# Reading a phosphoesterase surface through a minibinder

The binder covers a patch of a phosphoesterase from Eubacteriales made of one face of a helix, the neighboring strands and several loops. Acidic and basic side chains lie here among nonpolar and aromatic ones.

The target's sequence is: MRKYIICSDIHGRSENLKQLLADEQDADGLIIAGDLELDPDVIADLVYRNYMNDCPIHAVSGNCDSYNPAAQRLRPIDVFDIAGGNRVFLTHGNRYGVPGTDVLSYAAEEQGCNIVIFGHTHMFFCEREAGILFINPGALKSFEYAIMTVSDDGSVSVERKSIR

The 78-residue minibinder starts as: MSKEEFVREIKELLRKPRPIRPLDELLEKNPEYRELLLEVVRRRVERYPADSEDEEVRQKGQNYLFMYFYFKRKLASQ

In silico complex, binder last:
């Protein structure tokens, strides 16, 4: 079983990220769907100082990150594999017509992805459409995040969570 | 421990999952090598571009990049 922390739209609320990481242990990955408004070194420090979540960080830039030169090292899109043969298309969503899923679905299919993780709307969303699982964890600025669990058989479950 | 032994230990730990805790422990036992650790990680960041079209190279590059940021910040605060 593998555990992934999914958050988005932090908007500089480093204390919210710190509390999330204190509440969740033994993660196999941290996935951040943009609008961090935090320097990548702040993120790395918060994740790794605890050792409880010494795990890969998958972070993309959002529309609010374009005004922060320190976040320029983040890509706007990432594609990666996770446990169970699952493949993730990660983006903030601001250029993909969210909350609609049609443009995201096209992009995900083009990259062979069966999971799409996005943010931007600050609204939790978790639906399966045409063989793709779409996940928006809500906004960490508003104390919302999600836990994605991949079972040994490759099945995916998503739990909506809050740090309050 | 010698400089060469320290570098070999870093490279071995970097092949394993969850390398941050053991790297911190190695550094605590060998504080004279803190800049050497940062240099080894920096070279990994340069070797593995985090924006590579090769997914395996990209994943390594992203991991090394965040690891580099962690150690750079940690050492700057000392």
């Amino acid at each position: 079983m593998r555990k992934y922390i999914i958050c988005s739209d932090i908007h500089g609320r480093s204390e919210n990220l710190k509390q999330l990481l204190a509440d969740e242990q033994d993660a196999d990955g941290l996935i951040i769907a943009g609008d961090l408004e935090l320097d990548p070194d702040v993120i790395a420090d918060l994740v790794y100082r605890n050792y409880m979540n010494d795990c890969p960080i998958h972070a993309v830039s959002g529309n609010c990150d374009s005004y922060n030169p320190a976040a320029q090292r983040l890509r706007p899109i990432d594609v990666f594999d996770i446990a169970g043969g699952n493949r993730v298309f990660l983006t903030h969503g601001n250029r993909y017509g969210v909350p609609g899923t049609d443009v995201l679905s096209y992009a995900a299919e083009e990259q062979g992805c069966n999971i799409v993780i996005f943010g931007h709307t600050h609204m939790f969303f978790c639906e399966r459409e045409a063989g793709i699982l779409f996940i928006n964890p809500g906004a960490l600025k508003s104390f919302e995040y999600a836990i994605m669990t991949v079972s040994d058989d490759g099945s995916v479950s998503v739990e909506r969570k809050s740090i309050r | 421990m010698s400089k060469e032994e320290f570098v070999r230990e870093i490279k071995e730990l970097l092949r394993k999952p969850r390398p941050i805790r053991p790297l911190d422990e190695l550094l605590e036992k060998n504080p004279e090598y803190r800049e050497l650790l940062l240099e080894v990680v920096r070279r990994r960041v340069e070797r593995y571009p985090a924006d590579s079209e090769d997914e395996e190279v990209r994943q390594k590059g992203q991991n090394y990049l965040f690891m580099y940021f962690y150690f750079k910040r940690k050492l700057a605060s000392q």

All structures and binding changes described here are a computer model's predictions, not experimental observations. Every substitution is in the binder, and each design is built on and compared with the running best, initially the starting sequence.

## 1. P17E + Q59N

What happens when a loop proline becomes glutamate and a glutamine in helix 4 shortens to asparagine? Predicted affinity rises, making this the running best. Pro17 had no steady contact, whereas Glu17 forms a salt bridge with target Arg2. Asn59, like the glutamine, only grazes the target. The new charge pair is a plausible cause, though neither substitution is tested alone.

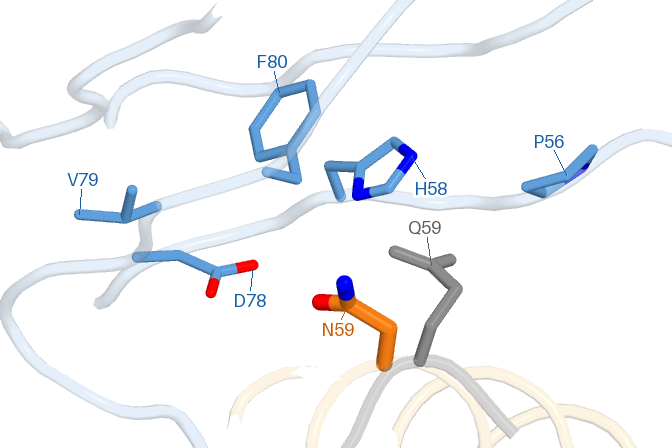
Q59N near target Asp78, Val79 and Phe80, with the old side chain gray, the new one orange and target residues blue. Throughout, dashed lines are the polar contacts of just the one model drawn; the text counts only contacts that most of the models share.

## 2. E17L + R73H

How does the binder fare with leucine at loop position 17 and histidine at position 73 in helix 4? Predicted binding is far weaker, and both are dropped. The model cannot place this binder reliably, so its contacts are uncertain. Removing the charges that paired with target Arg2, Asp41 and Asp45 may be responsible.

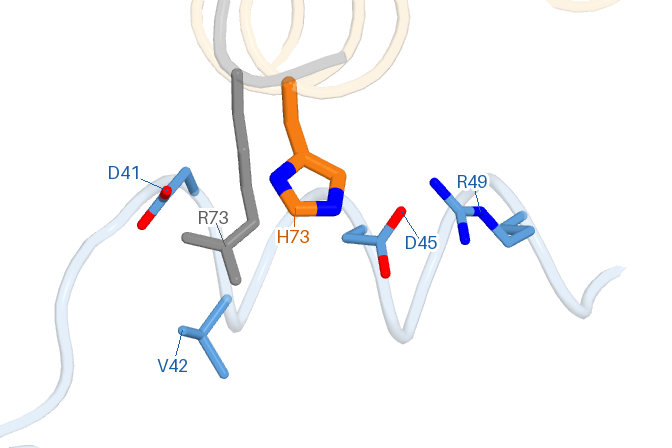
R73H beside target Asp41, Val42 and Asp45.

## 3. A50P + L65W

What about proline in the loop at 50 and tryptophan in helix 4 at 65? The pair is predicted to be beneficial and joins the running best. Leu65 rested against target Arg73; the broader tryptophan also covers Pro40 and Leu74. Pro50 meets target Arg73, which the alanine did not, and binder Asp51 shifts from target Arg75 to a salt bridge with Arg73. Added burial and charge pairing may both help.

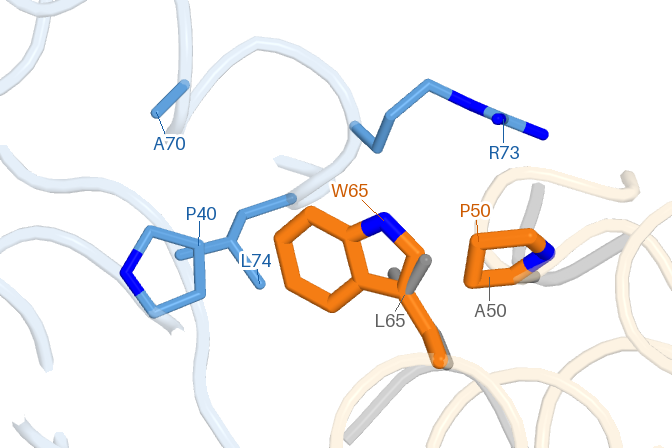
L65W and A50P with target Pro40, Ala70, Arg73 and Leu74.

## 4. I20V + E53D

Does it matter if Ile20 in helix 2 and Glu53 in a loop each lose a carbon? The change is predicted to be neutral, and neither is kept. Val20 loses contact with target Tyr51, while Asp53 gains a salt bridge to target Arg75, which the glutamate only brushed.

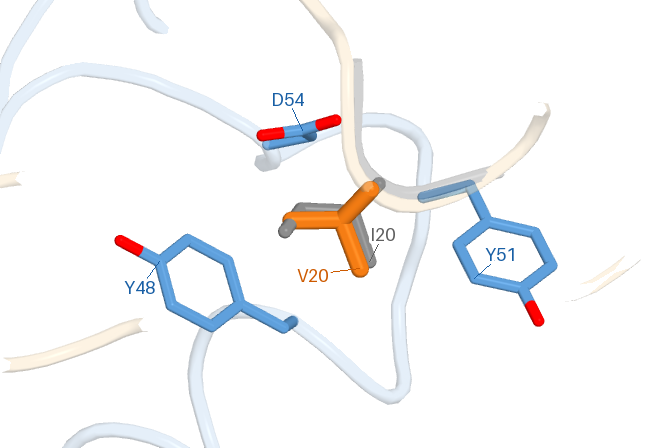
I20V against target Tyr48, Tyr51 and Asp54.

## 5. R21Q + F66L

What follows from glutamine at 21 in helix 2 and leucine at 66 in helix 4? Predicted affinity falls, so the running best stands. Gln21 still lies against target Tyr51, and Leu66 touches the same largely nonpolar patch as the phenylalanine, perhaps filling it less well. Binder Arg73 also loses its salt bridge to target Asp45. The blame cannot be divided.

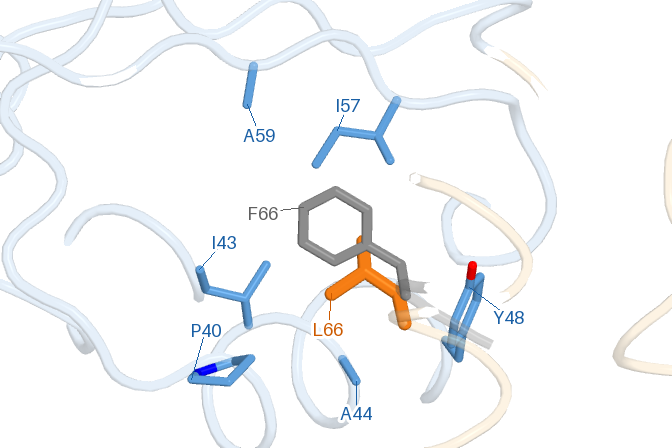
F66L among target Pro40, Ile43, Ala44, Tyr48 and Ile57.

## 6. D51R

What does reversing the charge at loop position 51 do? The modelled interaction gets weaker, and Asp51 stays. Arg51 makes hydrogen bonds with target Leu74 and Arg75 but gives up the salt bridge to target Arg73. A positive side chain between two arginines probably costs more than those bonds return.

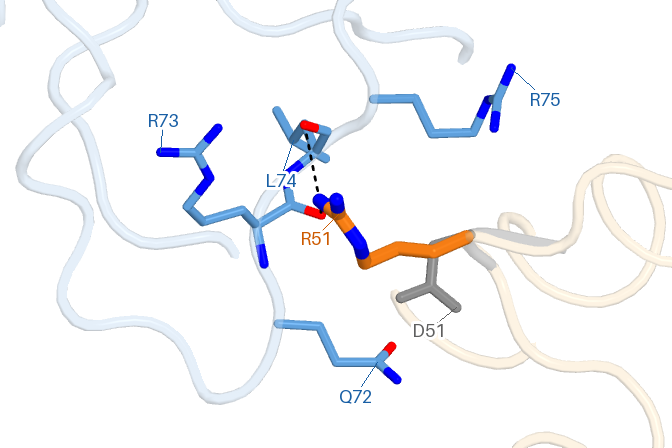
D51R beside target Arg73, Leu74 and Arg75.

## 7. R18K

How does lysine compare with arginine at loop position 18? Predicted binding is about the same, and Arg18 is retained. Lysine still leans on target Asp54 but loses the salt bridge to Asp28 and the hydrogen bonds to the backbone of Ala27 and Asp54. Those links appear dispensable, at least while the position stays positive.

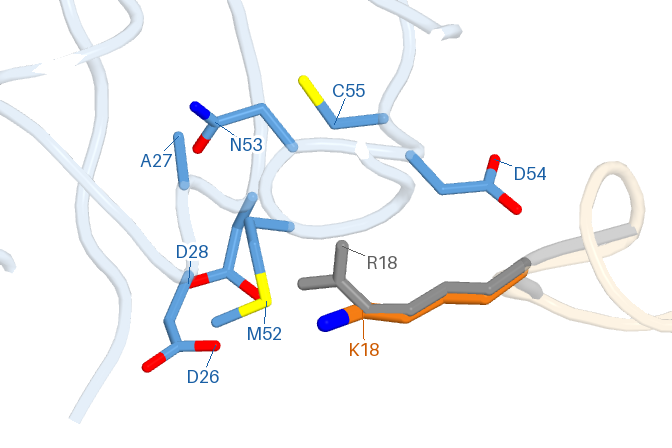
R18K near target Ala27, Asp28 and Asp54.

## 8. Q62I

What if polar Gln62 in helix 4 becomes isoleucine? The result is a predicted gain and a new running best. Both residues only skim the target, with isoleucine near Ile57, Ala59, Leu74 and Asp78. A nonpolar side chain may suit these mostly hydrophobic neighbors, but no firm new contact explains the gain.

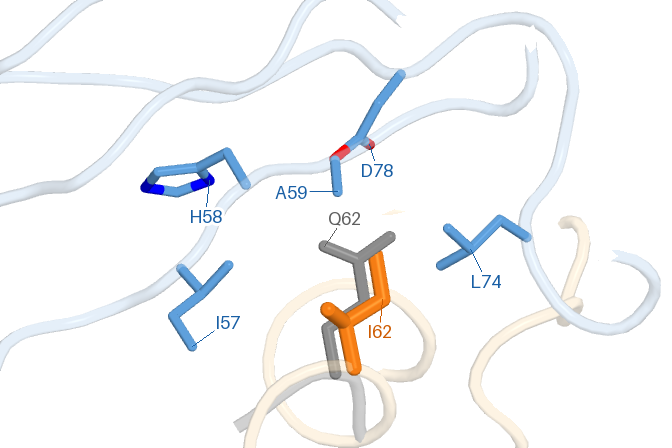
Q62I near target Ile57, Ala59, Leu74 and Asp78.

## 9. R18H + D51K

How do histidine at 18 and lysine at 51, both in loops, perform together? Predicted affinity falls steeply, and both are discarded. His18 loses its links to target Ala27 and Asp28, though Lys18 lost those without a predicted penalty. Lys51 sits against target Arg73 and Arg75 without the aspartate's salt bridge. This echoes D51R, but the histidine may contribute too.

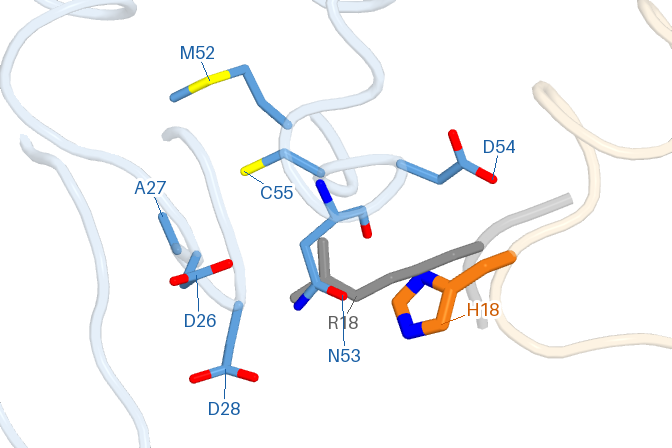
R18H near target Ala27, Asp28 and Asp54.

## 10. I20V

What does valine at 20 in helix 2 do by itself? Predicted affinity holds level, and Ile20 remains. Valine again lets go of target Tyr51 while keeping Tyr48 and the backbone hydrogen bond to Asp54, so isoleucine's extra reach seems to add little.

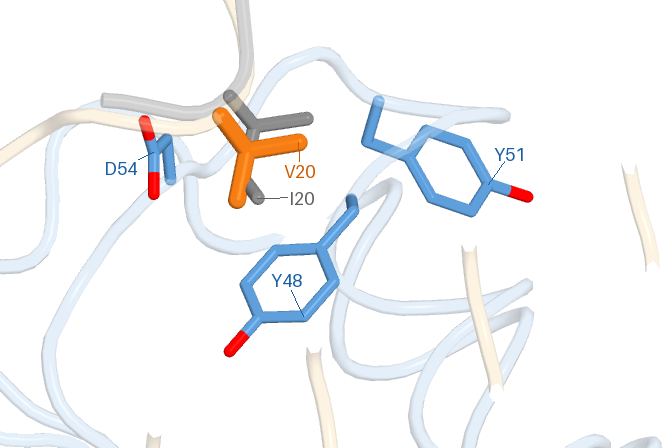
I20V with target Tyr48, Tyr51 and Asp54.

## 11. P19Q

What comes of exchanging Pro19 in helix 2 for glutamine? A large predicted loss follows, so proline stays. It hardly touched target Asp54, whereas glutamine packs there and hydrogen-bonds to the backbone. Yet binder Glu17 loses target Arg2, and binder Arg18 loses Ala27 and Asp28. Proline's rigid ring may hold this whole segment in position.

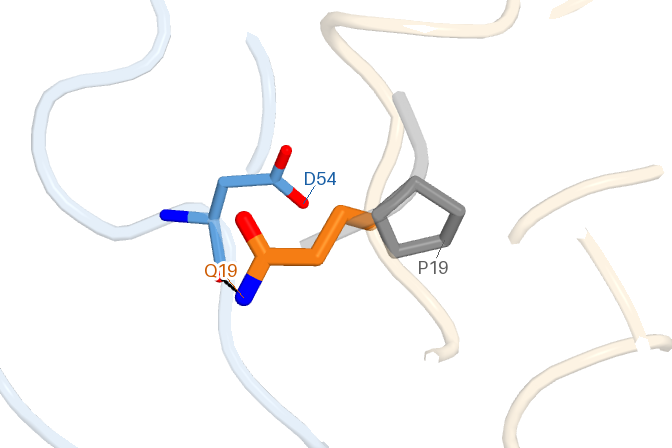
P19Q beside target Asp54.

## 12. E53D

What is the effect of aspartate alone at loop position 53? It is predicted to be neutral and is not carried forward. The shorter acid again turns a glancing contact with target Arg75 into a salt bridge. Such pairs can be worth little when water competes for both charges, as may happen here.

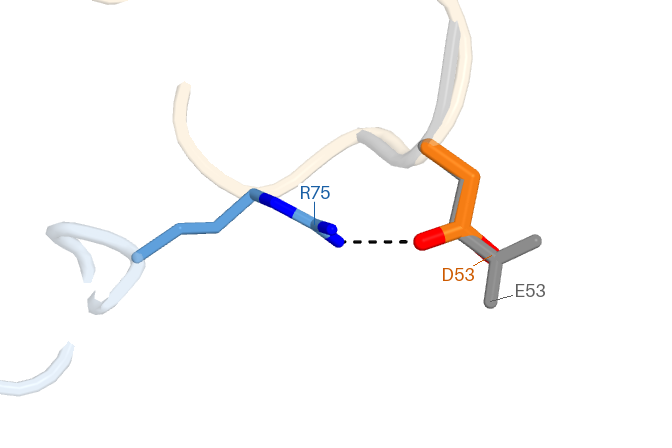
E53D beside target Arg75.

## 13. N63Y

How does tyrosine do in place of Asn63 in helix 4? Predicted binding is weaker, leaving the running best unchanged. Tyrosine touches more of the target, including Tyr48 and Asp54, but forfeits asparagine's hydrogen bond to the Ile57 backbone. Binder Phe66 also loses target Tyr48. A small, well-placed polar group seems preferable to bulk.

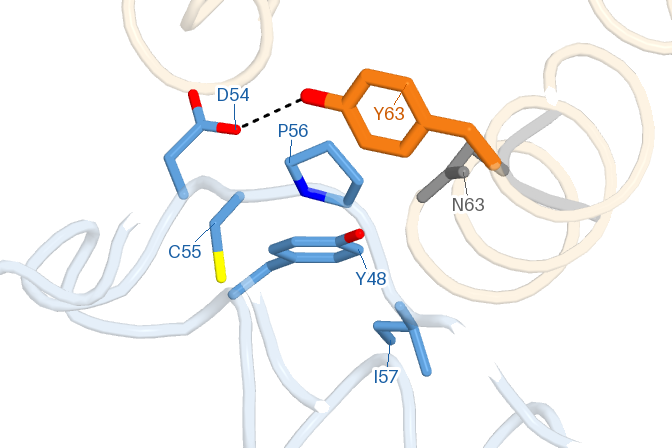
N63Y among target Tyr48, Asp54, Cys55, Pro56 and Ile57.

## 14. F69L

And leucine instead of Phe69 in helix 4? The modelled interaction gets stronger, and Leu69 enters the running best. Both side chains rest on target Pro40 and Asp41, and binder Phe66 loses its contact with target Ile43. Leucine may fit more comfortably, but the contacts do not explain the gain.

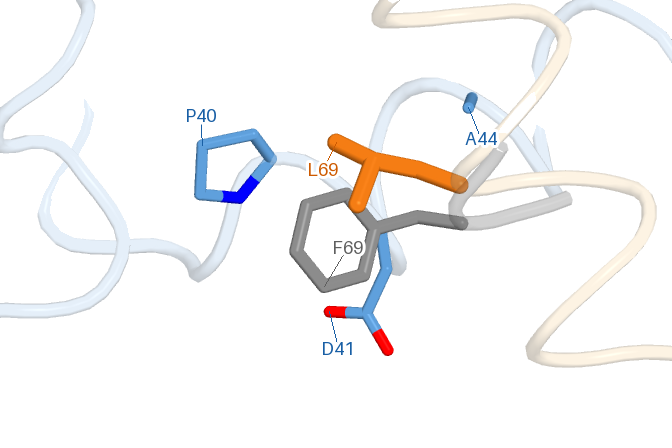
F69L against target Pro40 and Asp41.

## 15. P50Y + F66I

What happens with tyrosine at loop position 50 and isoleucine at 66 in helix 4? The pair is predicted to be strongly deleterious and is set aside. Ile66 trades target Pro40 for Tyr48. Tyr50 reaches target Leu74 as well as Arg73, while binder Trp65 loses both, suggesting that the tyrosine crowds it out. Either substitution could be at fault.

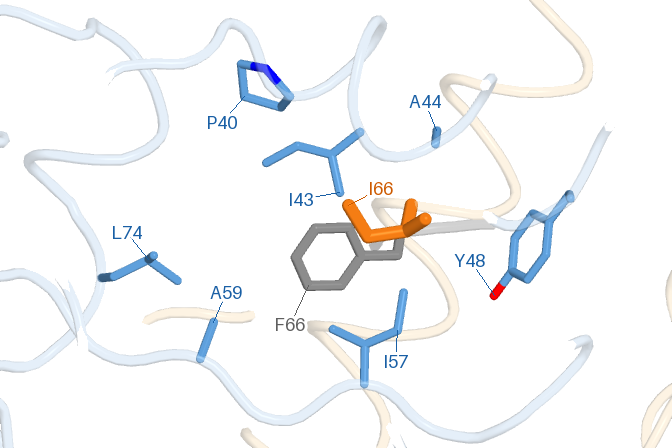
F66I among target Pro40, Ala44, Tyr48 and Ile57.

## 16. Y70L

What does leucine do at position 70 of helix 4? Predicted affinity falls, so Tyr70 is kept. Tyrosine spans target Ala44, Asp45 and Tyr48, while leucine misses Asp45. The longer ring with its polar tip probably suits this mixed helical face better.

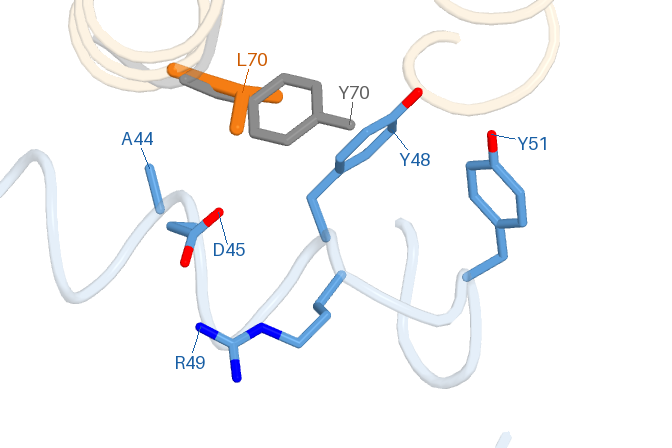
Y70L facing target Ala44, Asp45 and Tyr48.

## 17. R73Y

How does tyrosine compare with the binder's Arg73 in helix 4? It brings a predicted loss and is not adopted. Arginine forms salt bridges with target Asp41 and Asp45, whereas tyrosine merely rests on Asp41. Consistent with design 2, this acidic spot appears to favor a positive charge.

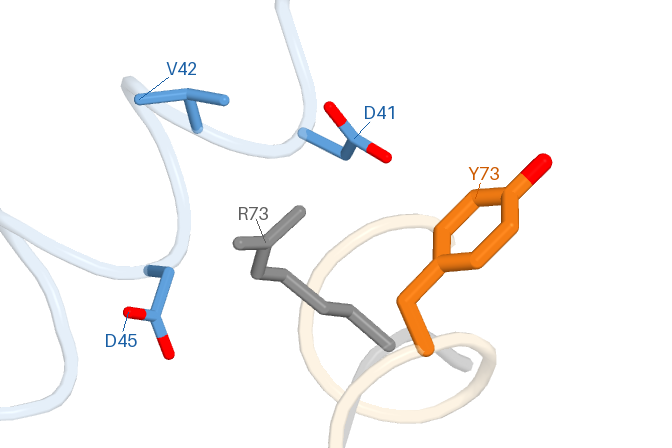
R73Y beside target Asp41, Val42 and Asp45.

## 18. W65R + L69E

What if helix 4 carries arginine at 65 and glutamate at 69? The modelled interaction gets weaker, and neither is kept. Arg65 gives up tryptophan's packing on target Pro40, Arg73 and Leu74 and sits close to that arginine's positive charge. Glu69 keeps leucine's contacts but puts an acid beside target Asp41. Both repulsions plausibly contribute.

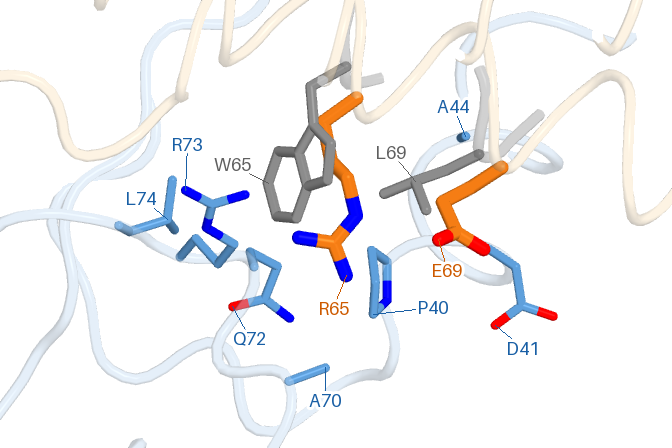
W65R and L69E near target Pro40, Asp41, Arg73 and Leu74.

## What this target wants

The overall best is design 14, which carries P17E + A50P + Q59N + Q62I + L65W + F69L. Its predicted binding is far stronger than the starting binder's, and its interface is modelled with confidence.

Its sequence is: MSKEEFVREIKELLRKERPIRPLDELLEKNPEYRELLLEVVRRRVERYPPDSEDEEVRNKGINYWFMYLYFKRKLASQ

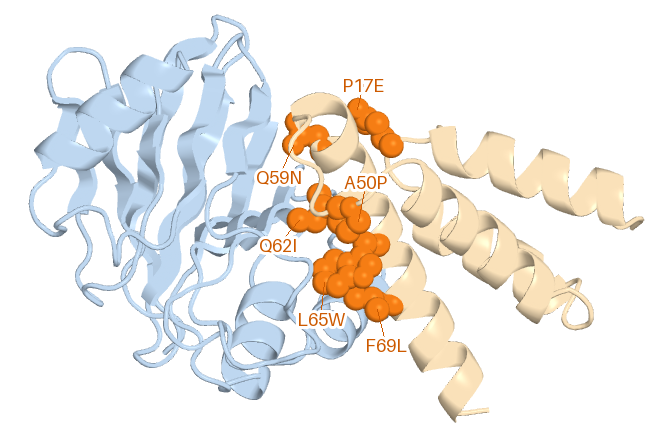
The whole final complex, with the target pale blue, the binder pale orange and side chains that differ from the start as orange spheres.

The predictions favor a nonpolar and aromatic face on the binder's helix 4. Trp65, Phe66, Leu69 and Tyr70 cover the target around Pro40, Ala44, Tyr48 and Leu74, with Ile62 at the margin, although the choices at 65 and 66 rest on paired substitutions. Beside them, small polar Asn63 bonds to the target's backbone.

Around this core, the predictions favor complementary charges: binder Arg73 for target Asp41 and Asp45, binder Asp51 for target Arg73, and, less certainly, binder Glu17 for target Arg2. Proline is preferred at binder position 19 and possibly 50, while Lys18, Val20 and Asp53 are tolerated.

The predictions argue against placing like charges together, removing the binder's positive charge at 73, or adding bulk at 63. Extra contacts are no guarantee of a predicted gain, especially when they come at the expense of a neighbor's.